# Substitutions in a minibinder against a LuxR family regulator

The target is a LuxR family two-component transcriptional regulator from Gracilibacillus halophilus.

Target sequence: MKTTVVIADDQQMICDGLEVILMMEGDFEVLGSFQNGQDVIDFVQTQQPDVILMDIRMPGIGGIAATHQIKQMHPSIKIIMLTTFSQDEYMLEALKSGANGYILKDAGKGQLISSIRHSLSGQVFIPEKLQPALIEQLNHTDIKLYPYKTPLTSVGFI

Starting binder sequence: MPASLRRLERIAERFEKYFEEIERWERENPGRYRDLEGDEDVRYFKIAINLYREANGEFRELMAR

Modelled complex:
């Protein structure tokens, strides 16, 4: 049985690349790709994927607000945020909205697949590069973090 | 099944076009991506280029099936 995925990113090229990568893994099925948060919210009301890859910045309703709404209606759907930059307020806001993981869009295939599989097992995946900033801010929340899962270290290459 | 094939064909058309545009752009603008920081639009294109290049070999295998 394949893991079902929805992709939400306002850039078609990114949606296409992610879909090809997931198709080649063989155990994923992409149900659709959307370029705004409202279309994802609408789709989820008729079909619930196992995982949504959700871009933080989209026109109209953004990825964080869409995540919050989807988690209110369907808390079992796992949502992994796609981000361009490590932004402290975006990352913490998305965790508060119910996100199950984060990946930088330039993290590569291995990190994408790992984040999906960890989120399905109930773990929150946060790239090593982002963890120090997030840990500093989590002193004000009760959100548990999964240990390092990225190949990158604090020195960036080892 | 026909819907899955149509999705692959549309993706293939866009990938080929984007790859050609990216190669032309890089040839005409050597080093531009390396020099840009904080430009969100250029960073999006850089991310897409890297993602597409990683997927290119897998994409060709998918289309051959």
């Amino acid at each position: 049985m394949k893991t079902t995925v929805v992709i939400a990113d306002d850039q078609q090229m990114i949606c296409d690349g992610l879909e090809v990568i997931l198709m080649m893994e063989g155990d994923f099925e992409v149900l659709g790709s959307f370029q705004n948060g409202q279309d994802v919210i609408d789709f989820v009301q008729t079909q619930q994927p196992d995982v949504i890859l959700m871009d933080i910045r989209m026109p109209g309703i953004g990825g964080i607000a869409a995540t919050h709404q989807i988690k209110q209606m369907h808390p079992s759907i796992k949502i992994i945020m796609l981000t361009t930059f490590s932004q402290d307020e975006y990352m913490l806001e998305a965790l508060k909205s119910g996100a199950n993981g984060y990946i930088l869009k330039d993290a590569g295939k291995g990190q994408l697949i790992s984040s999906i599989r960890h989120s399905l097992s109930g773990q929150v995946f946060i790239p090593e590069k982002l963890q120090p900033a997030l840990i500093e801010q989590l002193n004000h929340t009760d959100i548990k973090l999964y240990p390092y899962k990225t190949p990158l270290t604090s020195v960036g290459f080892i | 099944m026909p819907a899955s094939l149509r999705r692959l064909e549309r993706i293939a058309e866009r990938f080929e076009k984007y790859f050609e545009e990216i190669e032309r752009w890089e040839r005409e603008n050597p080093g531009r991506y390396r020099d840009l920081e904080g430009d969100e639009d250029v960073r999006y294109f850089k991310i897409a280029i890297n993602l597409y290049r990683e997927a290119n070999g897998e994409f060709r295998e998918l289309m051959a099936r």

All structures and binding effects here are model predictions, and experiments might show otherwise.

## Y18E + A55L + L62M + R65S

Following Y18E + A55L + L62M + R65S, the complex is predicted to be less stable. In the starting binder, Y18, A55 and L62 touch target M13, I21 and M24, respectively, while R65 grazes M24. The candidate has no reliable pose, but replacing a ring with a charge beside a methionine may be costly. The start remains the working design.

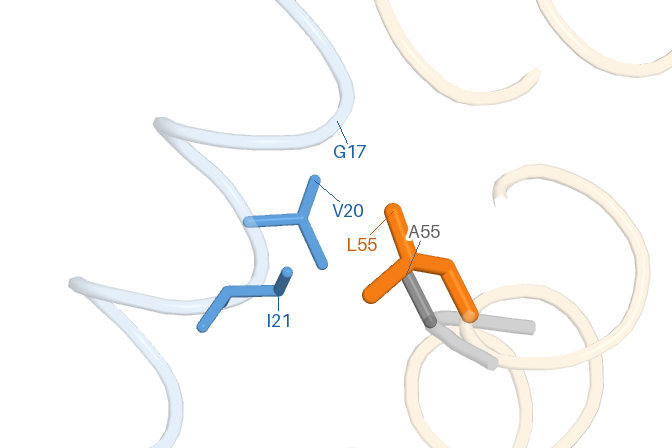
Binder A55L near target G17, V20 and I21, with the old side chain gray, the new one orange and target residues blue. Dashes in these pictures mark polar contacts in a single prediction; the text goes by what most predictions agree on, which may be fewer bonds.

## I11V + Y18F + R43V + F59W

In silico, I11V + Y18F + R43V + F59W should lower affinity. The original side chains meet target D16 and E19 (I11), M13 (Y18), F85 (R43) and V20 (F59). The substitutions mostly preserve chemical character while altering shape, so fit may matter, though the uncertain pose singles out none. All are dropped.

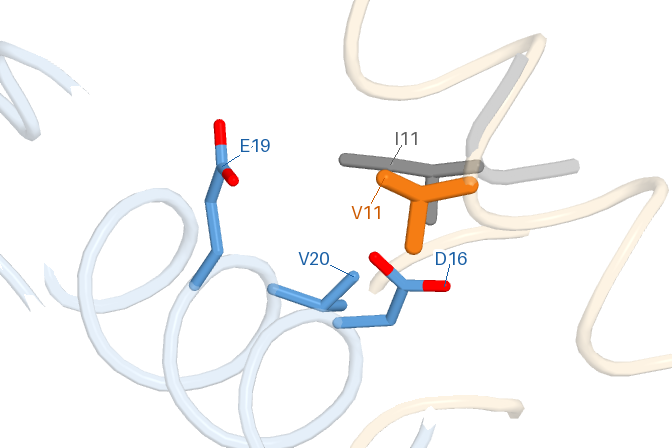
Binder I11V beside target D16, E19 and V20.

## S4Y + I49M

The S4Y + I49M candidate is predicted to bind about as strongly as the working design. Neither original residue touches the target consistently, so there is little to lose. The new side chains cannot be placed confidently, and neither is kept.

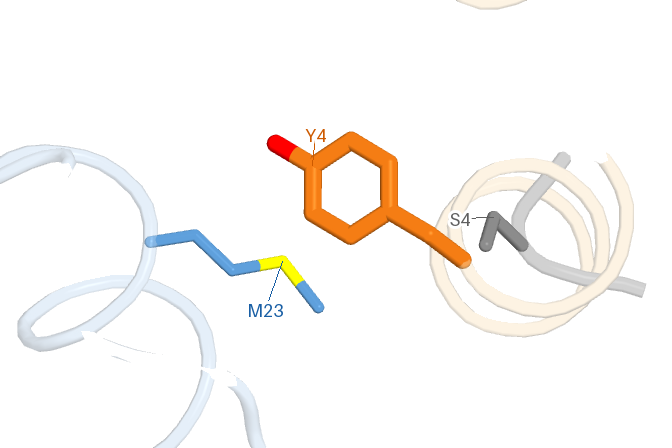
Binder S4Y near target M23.

## E40K + E54S

Carrying E40K + E54S, the binder is essentially unchanged in predicted binding. Binder E40 forms a salt bridge with target R57, and E54 hydrogen-bonds to the backbone of target K109. The new pose is unresolved, but tolerance of a charge reversal and a shortened side chain suggests that neither interaction is essential. The working design stands.

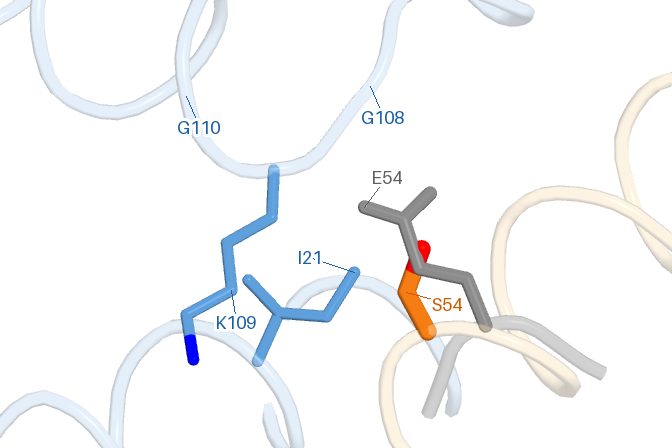
Binder E54S near target I21, G108, K109 and G110.

## E40D + R43F + E61G + R65I

Following E40D + R43F + E61G + R65I, the modelled complex is about equally stable. The shorter D40 loses target R57 and F85, and F43 rests on target T84 instead of F85, while binder I47 loses T84. Positions 61 and 65 give up marginal contact with target M24. The R57 salt bridge again looks dispensable, and nothing is carried forward.

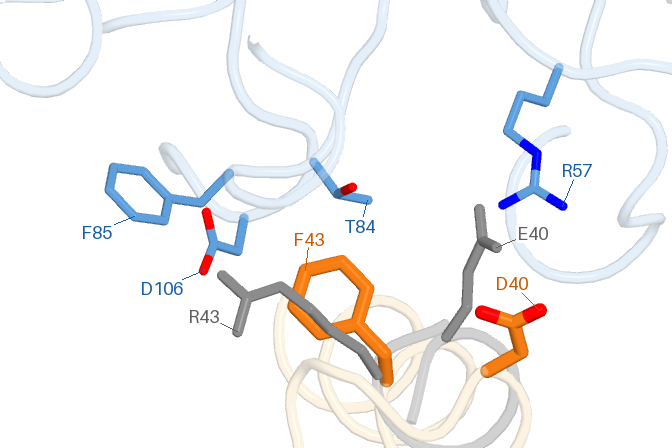
Binder R43F + E40D near target R57, T84, F85 and D106.

## S4Y + R43A + L51M + A55L

In silico, S4Y + R43A + L51M + A55L should raise affinity, and this becomes the working design. On the binder's first helix, Y4 now reaches target M23. On the second, A43 still touches target F85, and M51 retains target I14, G17 and L18 but releases I21. The larger L55 covers both I21 and G17, where glycine's lack of a side chain leaves room. Binder E54 loses its packing against target G108 and K109.

Fuller nonpolar coverage may explain the gain, though no substitution is isolated. S4Y and A55L both appeared earlier without an overall benefit, so their companions matter.

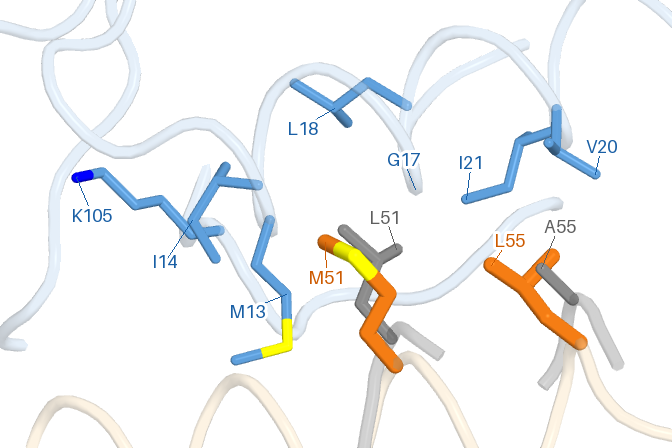
Binder L51M + A55L against target M13, I14, G17, L18, V20, I21 and K105.

## Y44F + I47T + N50S

The Y44F + I47T + N50S candidate is expected to bind about as strongly as the working design. F44 keeps target Q11 and M13 and adds I14. T47 keeps target K105 and gains I14 but loses T84 and D106, while S50 touches D106 without asparagine's hydrogen bond. Gains and losses may cancel, and the set is not adopted.

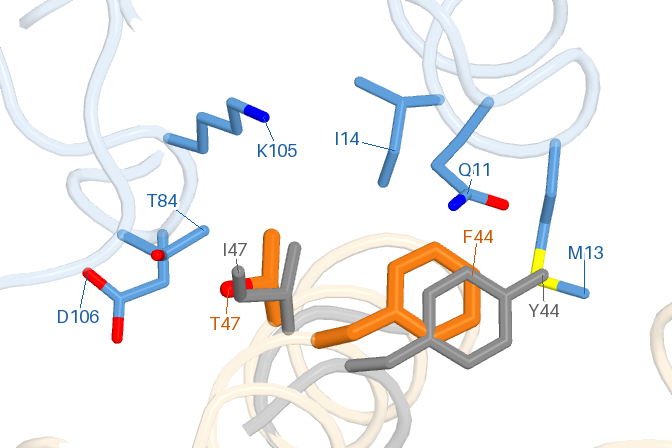
Binder I47T + Y44F near target Q11, M13, I14, T84, K105 and D106.

## L8G + E21D + M51F + L62I

Carrying L8G + E21D + M51F + L62I, the binder is impaired in predicted binding. Binder L8 and E21 only brush target M23 and M13, whereas M51 sits against target I14, G17 and L18, and L62 against M24. No dependable pose emerges. A rigid ring may fit poorly at 51, and glycine may weaken the first helix. The candidate is set aside.

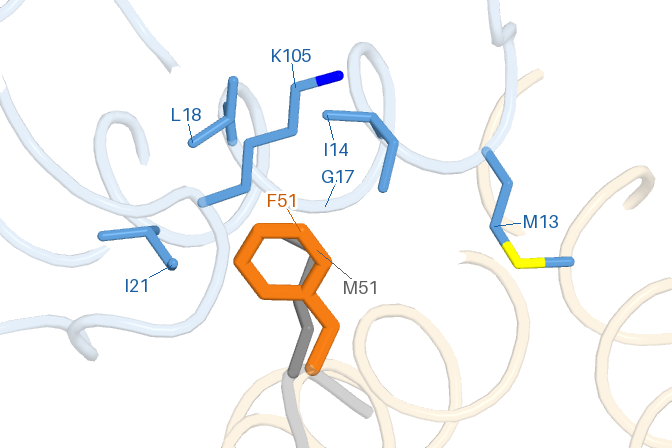
Binder M51F near target M13, I14, G17, L18, I21 and K105.

## R10E + D41Q + E58K + F59I

Following R10E + D41Q + E58K + F59I, the complex is predicted to be more stable, and all are retained. I59 settles against target V20, which phenylalanine only skimmed. K58 loses the salt bridge to target K109 but still touches M24. Binder R7 gains packing with target E19 and M23, and L55 with M24. Positions 10 and 41 make no lasting contact before or after. Closer nonpolar fit plausibly outweighs the lost charge pair.

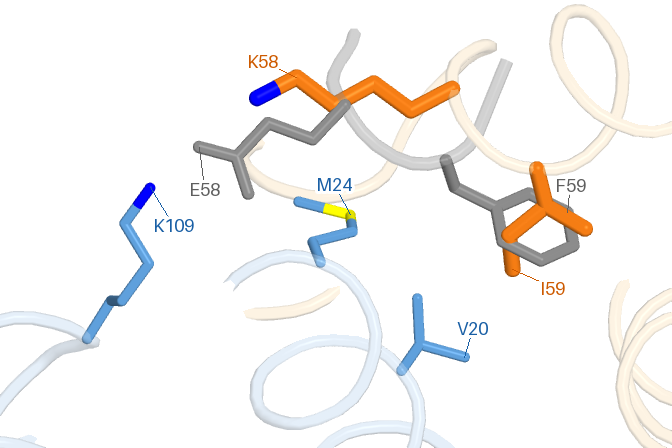
Binder E58K + F59I near target V20, M24 and K109.

## L8Q + Y33A + D39A + I59W

In silico, L8Q + Y33A + D39A + I59W should lower affinity sharply, so the working design stays. Binder L8 and I59 cover target M23 and V20, while the loop residues Y33 and D39 have little or no contact. The pose is uncertain, but glutamine may be too polar for its site and tryptophan too bulky, consistent with the earlier candidate containing W59.

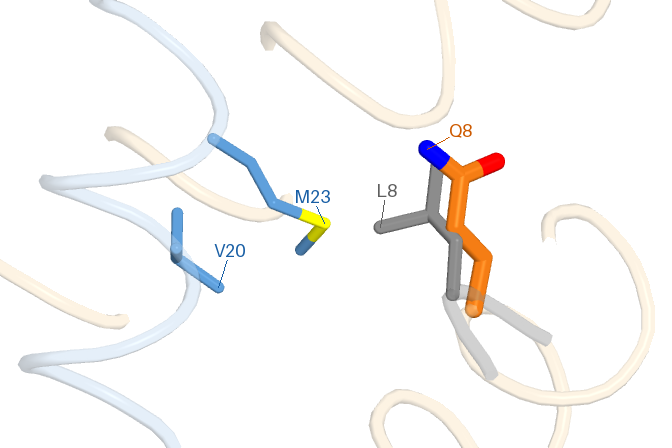
Binder L8Q near target V20 and M23.

## Y44I + M63L

The Y44I + M63L candidate is predicted to bind more strongly than the working design and replaces it. I44 keeps target Q11 and trades M13 for I14, while binder F45 picks up M13 and F15 gains target G17. Binder M51 shifts from target I14 to I21, and L55 loses G17. The smaller side chain at 44 may let the helices reseat, although an indirect effect of L63, which has no stable target contact, remains possible.

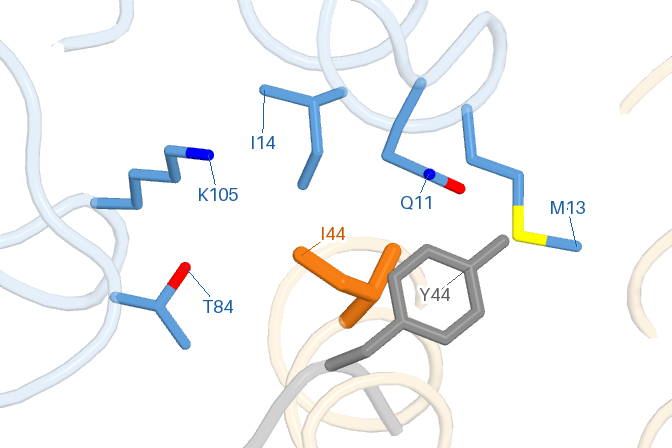
Binder Y44I near target Q11, M13, I14, T84 and K105.

## Y18M + M51N

Carrying Y18M + M51N, the binder is severely impaired in predicted binding, and both are discarded. Binder Y18 lies against target M13 and hydrogen-bonds to D16, a bond methionine cannot reproduce. Asparagine at 51 would offer a short polar group to nonpolar target G17, L18 and I21. Without a trustworthy pose, either explanation remains an inference.

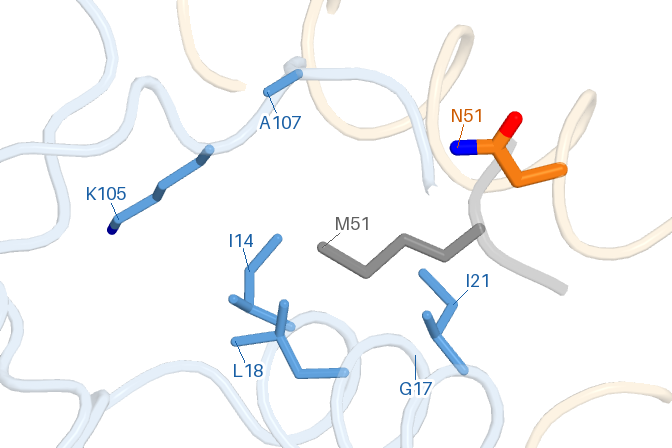
Binder M51N near target I14, G17, L18, I21, K105 and A107.

## I11V + R14M + Q41N + I44V

Following I11V + R14M + Q41N + I44V, the modelled complex is far less stable. Methionine cannot maintain binder R14's salt bridge to target D16. The other substitutions shorten side chains that reach target D16, E19 and V20 (I11), touch Q11 and I14 (I44), or graze Q11 (Q41). The pose is undetermined, but lost charge pairing and reach could both contribute. None is kept.

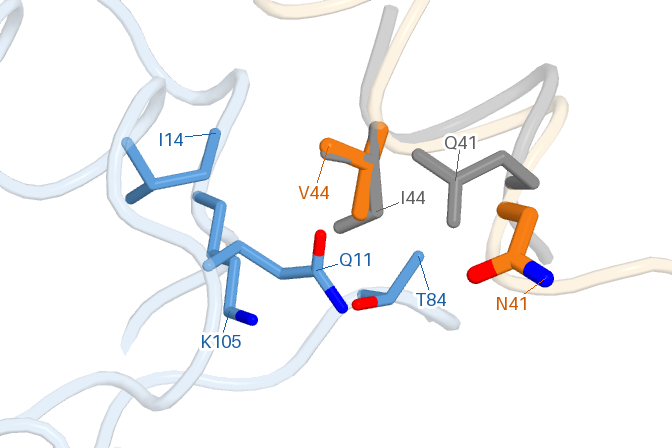
Binder I44V + Q41N near target Q11, I14, T84 and K105.

## Y18N + I59S

In silico, Y18N + I59S should greatly lower affinity, leaving the working design in place. Asparagine can hydrogen-bond but probably cannot span target M13 and D16 as tyrosine does, and serine offers target V20 little nonpolar surface. No credible pose is available to separate these effects.

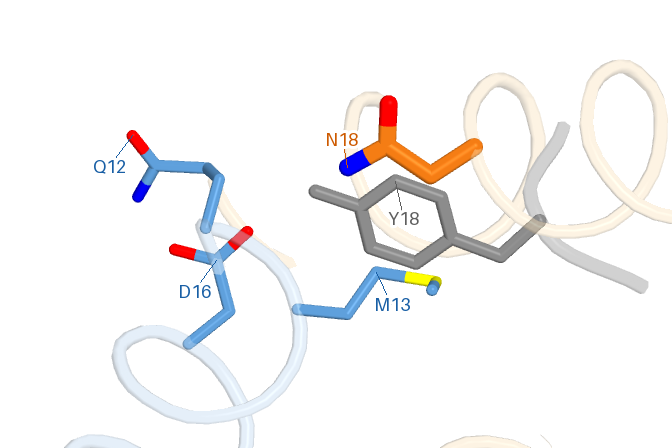
Binder Y18N near target Q12, M13 and D16.

## I22L + A48Q + G57P

The I22L + A48Q + G57P candidate is expected to bind more strongly and becomes the working design. L22 reaches target M13, which I22 had stopped touching. Q48 keeps M13 and adds a hydrogen bond to target Q11. Binder I47, M51 and L55 regain target T84, I14 and G17, respectively, while F15 loses D16 and G17, and I44 loses I14.

Enclosing target M13 beside a new polar bond may account for the gain. Position 57 has no persistent contact, and the contacts do not explain why proline, usually disruptive in a helix, is tolerated.

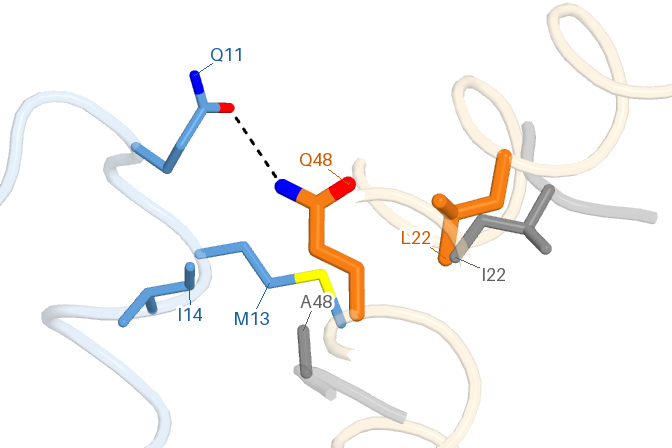
Binder A48Q + I22L near target Q11, M13 and I14.

## I11Y + G38V + M51S

Carrying I11Y + G38V + M51S, the binder is heavily impaired in predicted binding. Tyrosine could crowd target D16, E19 and V20, and serine would likely leave I14, G17 and L18 uncovered. Valine may also strain the binder loop where G38 brushes target F85. The pose is too uncertain to tell, and the set is rejected.

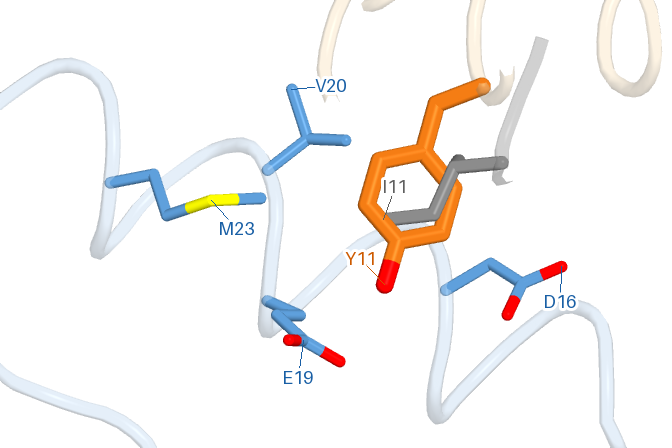
Binder I11Y near target D16, E19, V20 and M23.

## What the predictions favor

The best design combines S4Y + R10E + I22L + D41Q + R43A + Y44I + A48Q + L51M + A55L + G57P + E58K + F59I + M63L. It has a confidently modelled interface and is predicted to bind far better than the start.

Final binder sequence: MPAYLRRLEEIAERFEKYFEELERWERENPGRYRDLEGDEQVAIFKIQINMYRELNPKIRELLAR

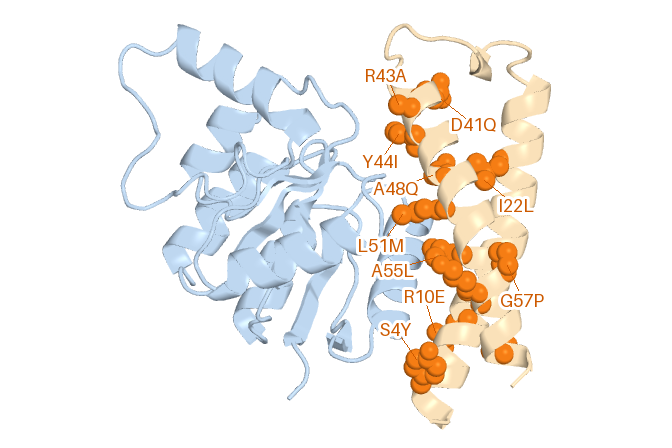
The final complex, with the target pale blue, the binder pale orange and side chains that differ from the start as orange spheres.

The predictions favor nonpolar coverage of the target helix from M13 to M24. Binder M51, L55, I59 and L62 supply medium-sized aliphatic side chains along target I14, G17, L18, V20, I21 and M24. Binder Y4 and L8 cover target M23, L22 meets M13, and I11 fits beside V20. Nearby, aliphatic I44 and I47 touch target Q11 and T84, respectively.

The favored polar partners are binder R7 for target E19, R14 and Y18 for D16, and Q48 for Q11. Salt bridges to target R57 and K109 appear optional.

Because substitutions came in groups, the cautions are provisional. The predictions disfavor candidates that replace binder I11, R14 or Y18, put glycine or glutamine at 8, or place small polar residues or large rings at 51 and 59.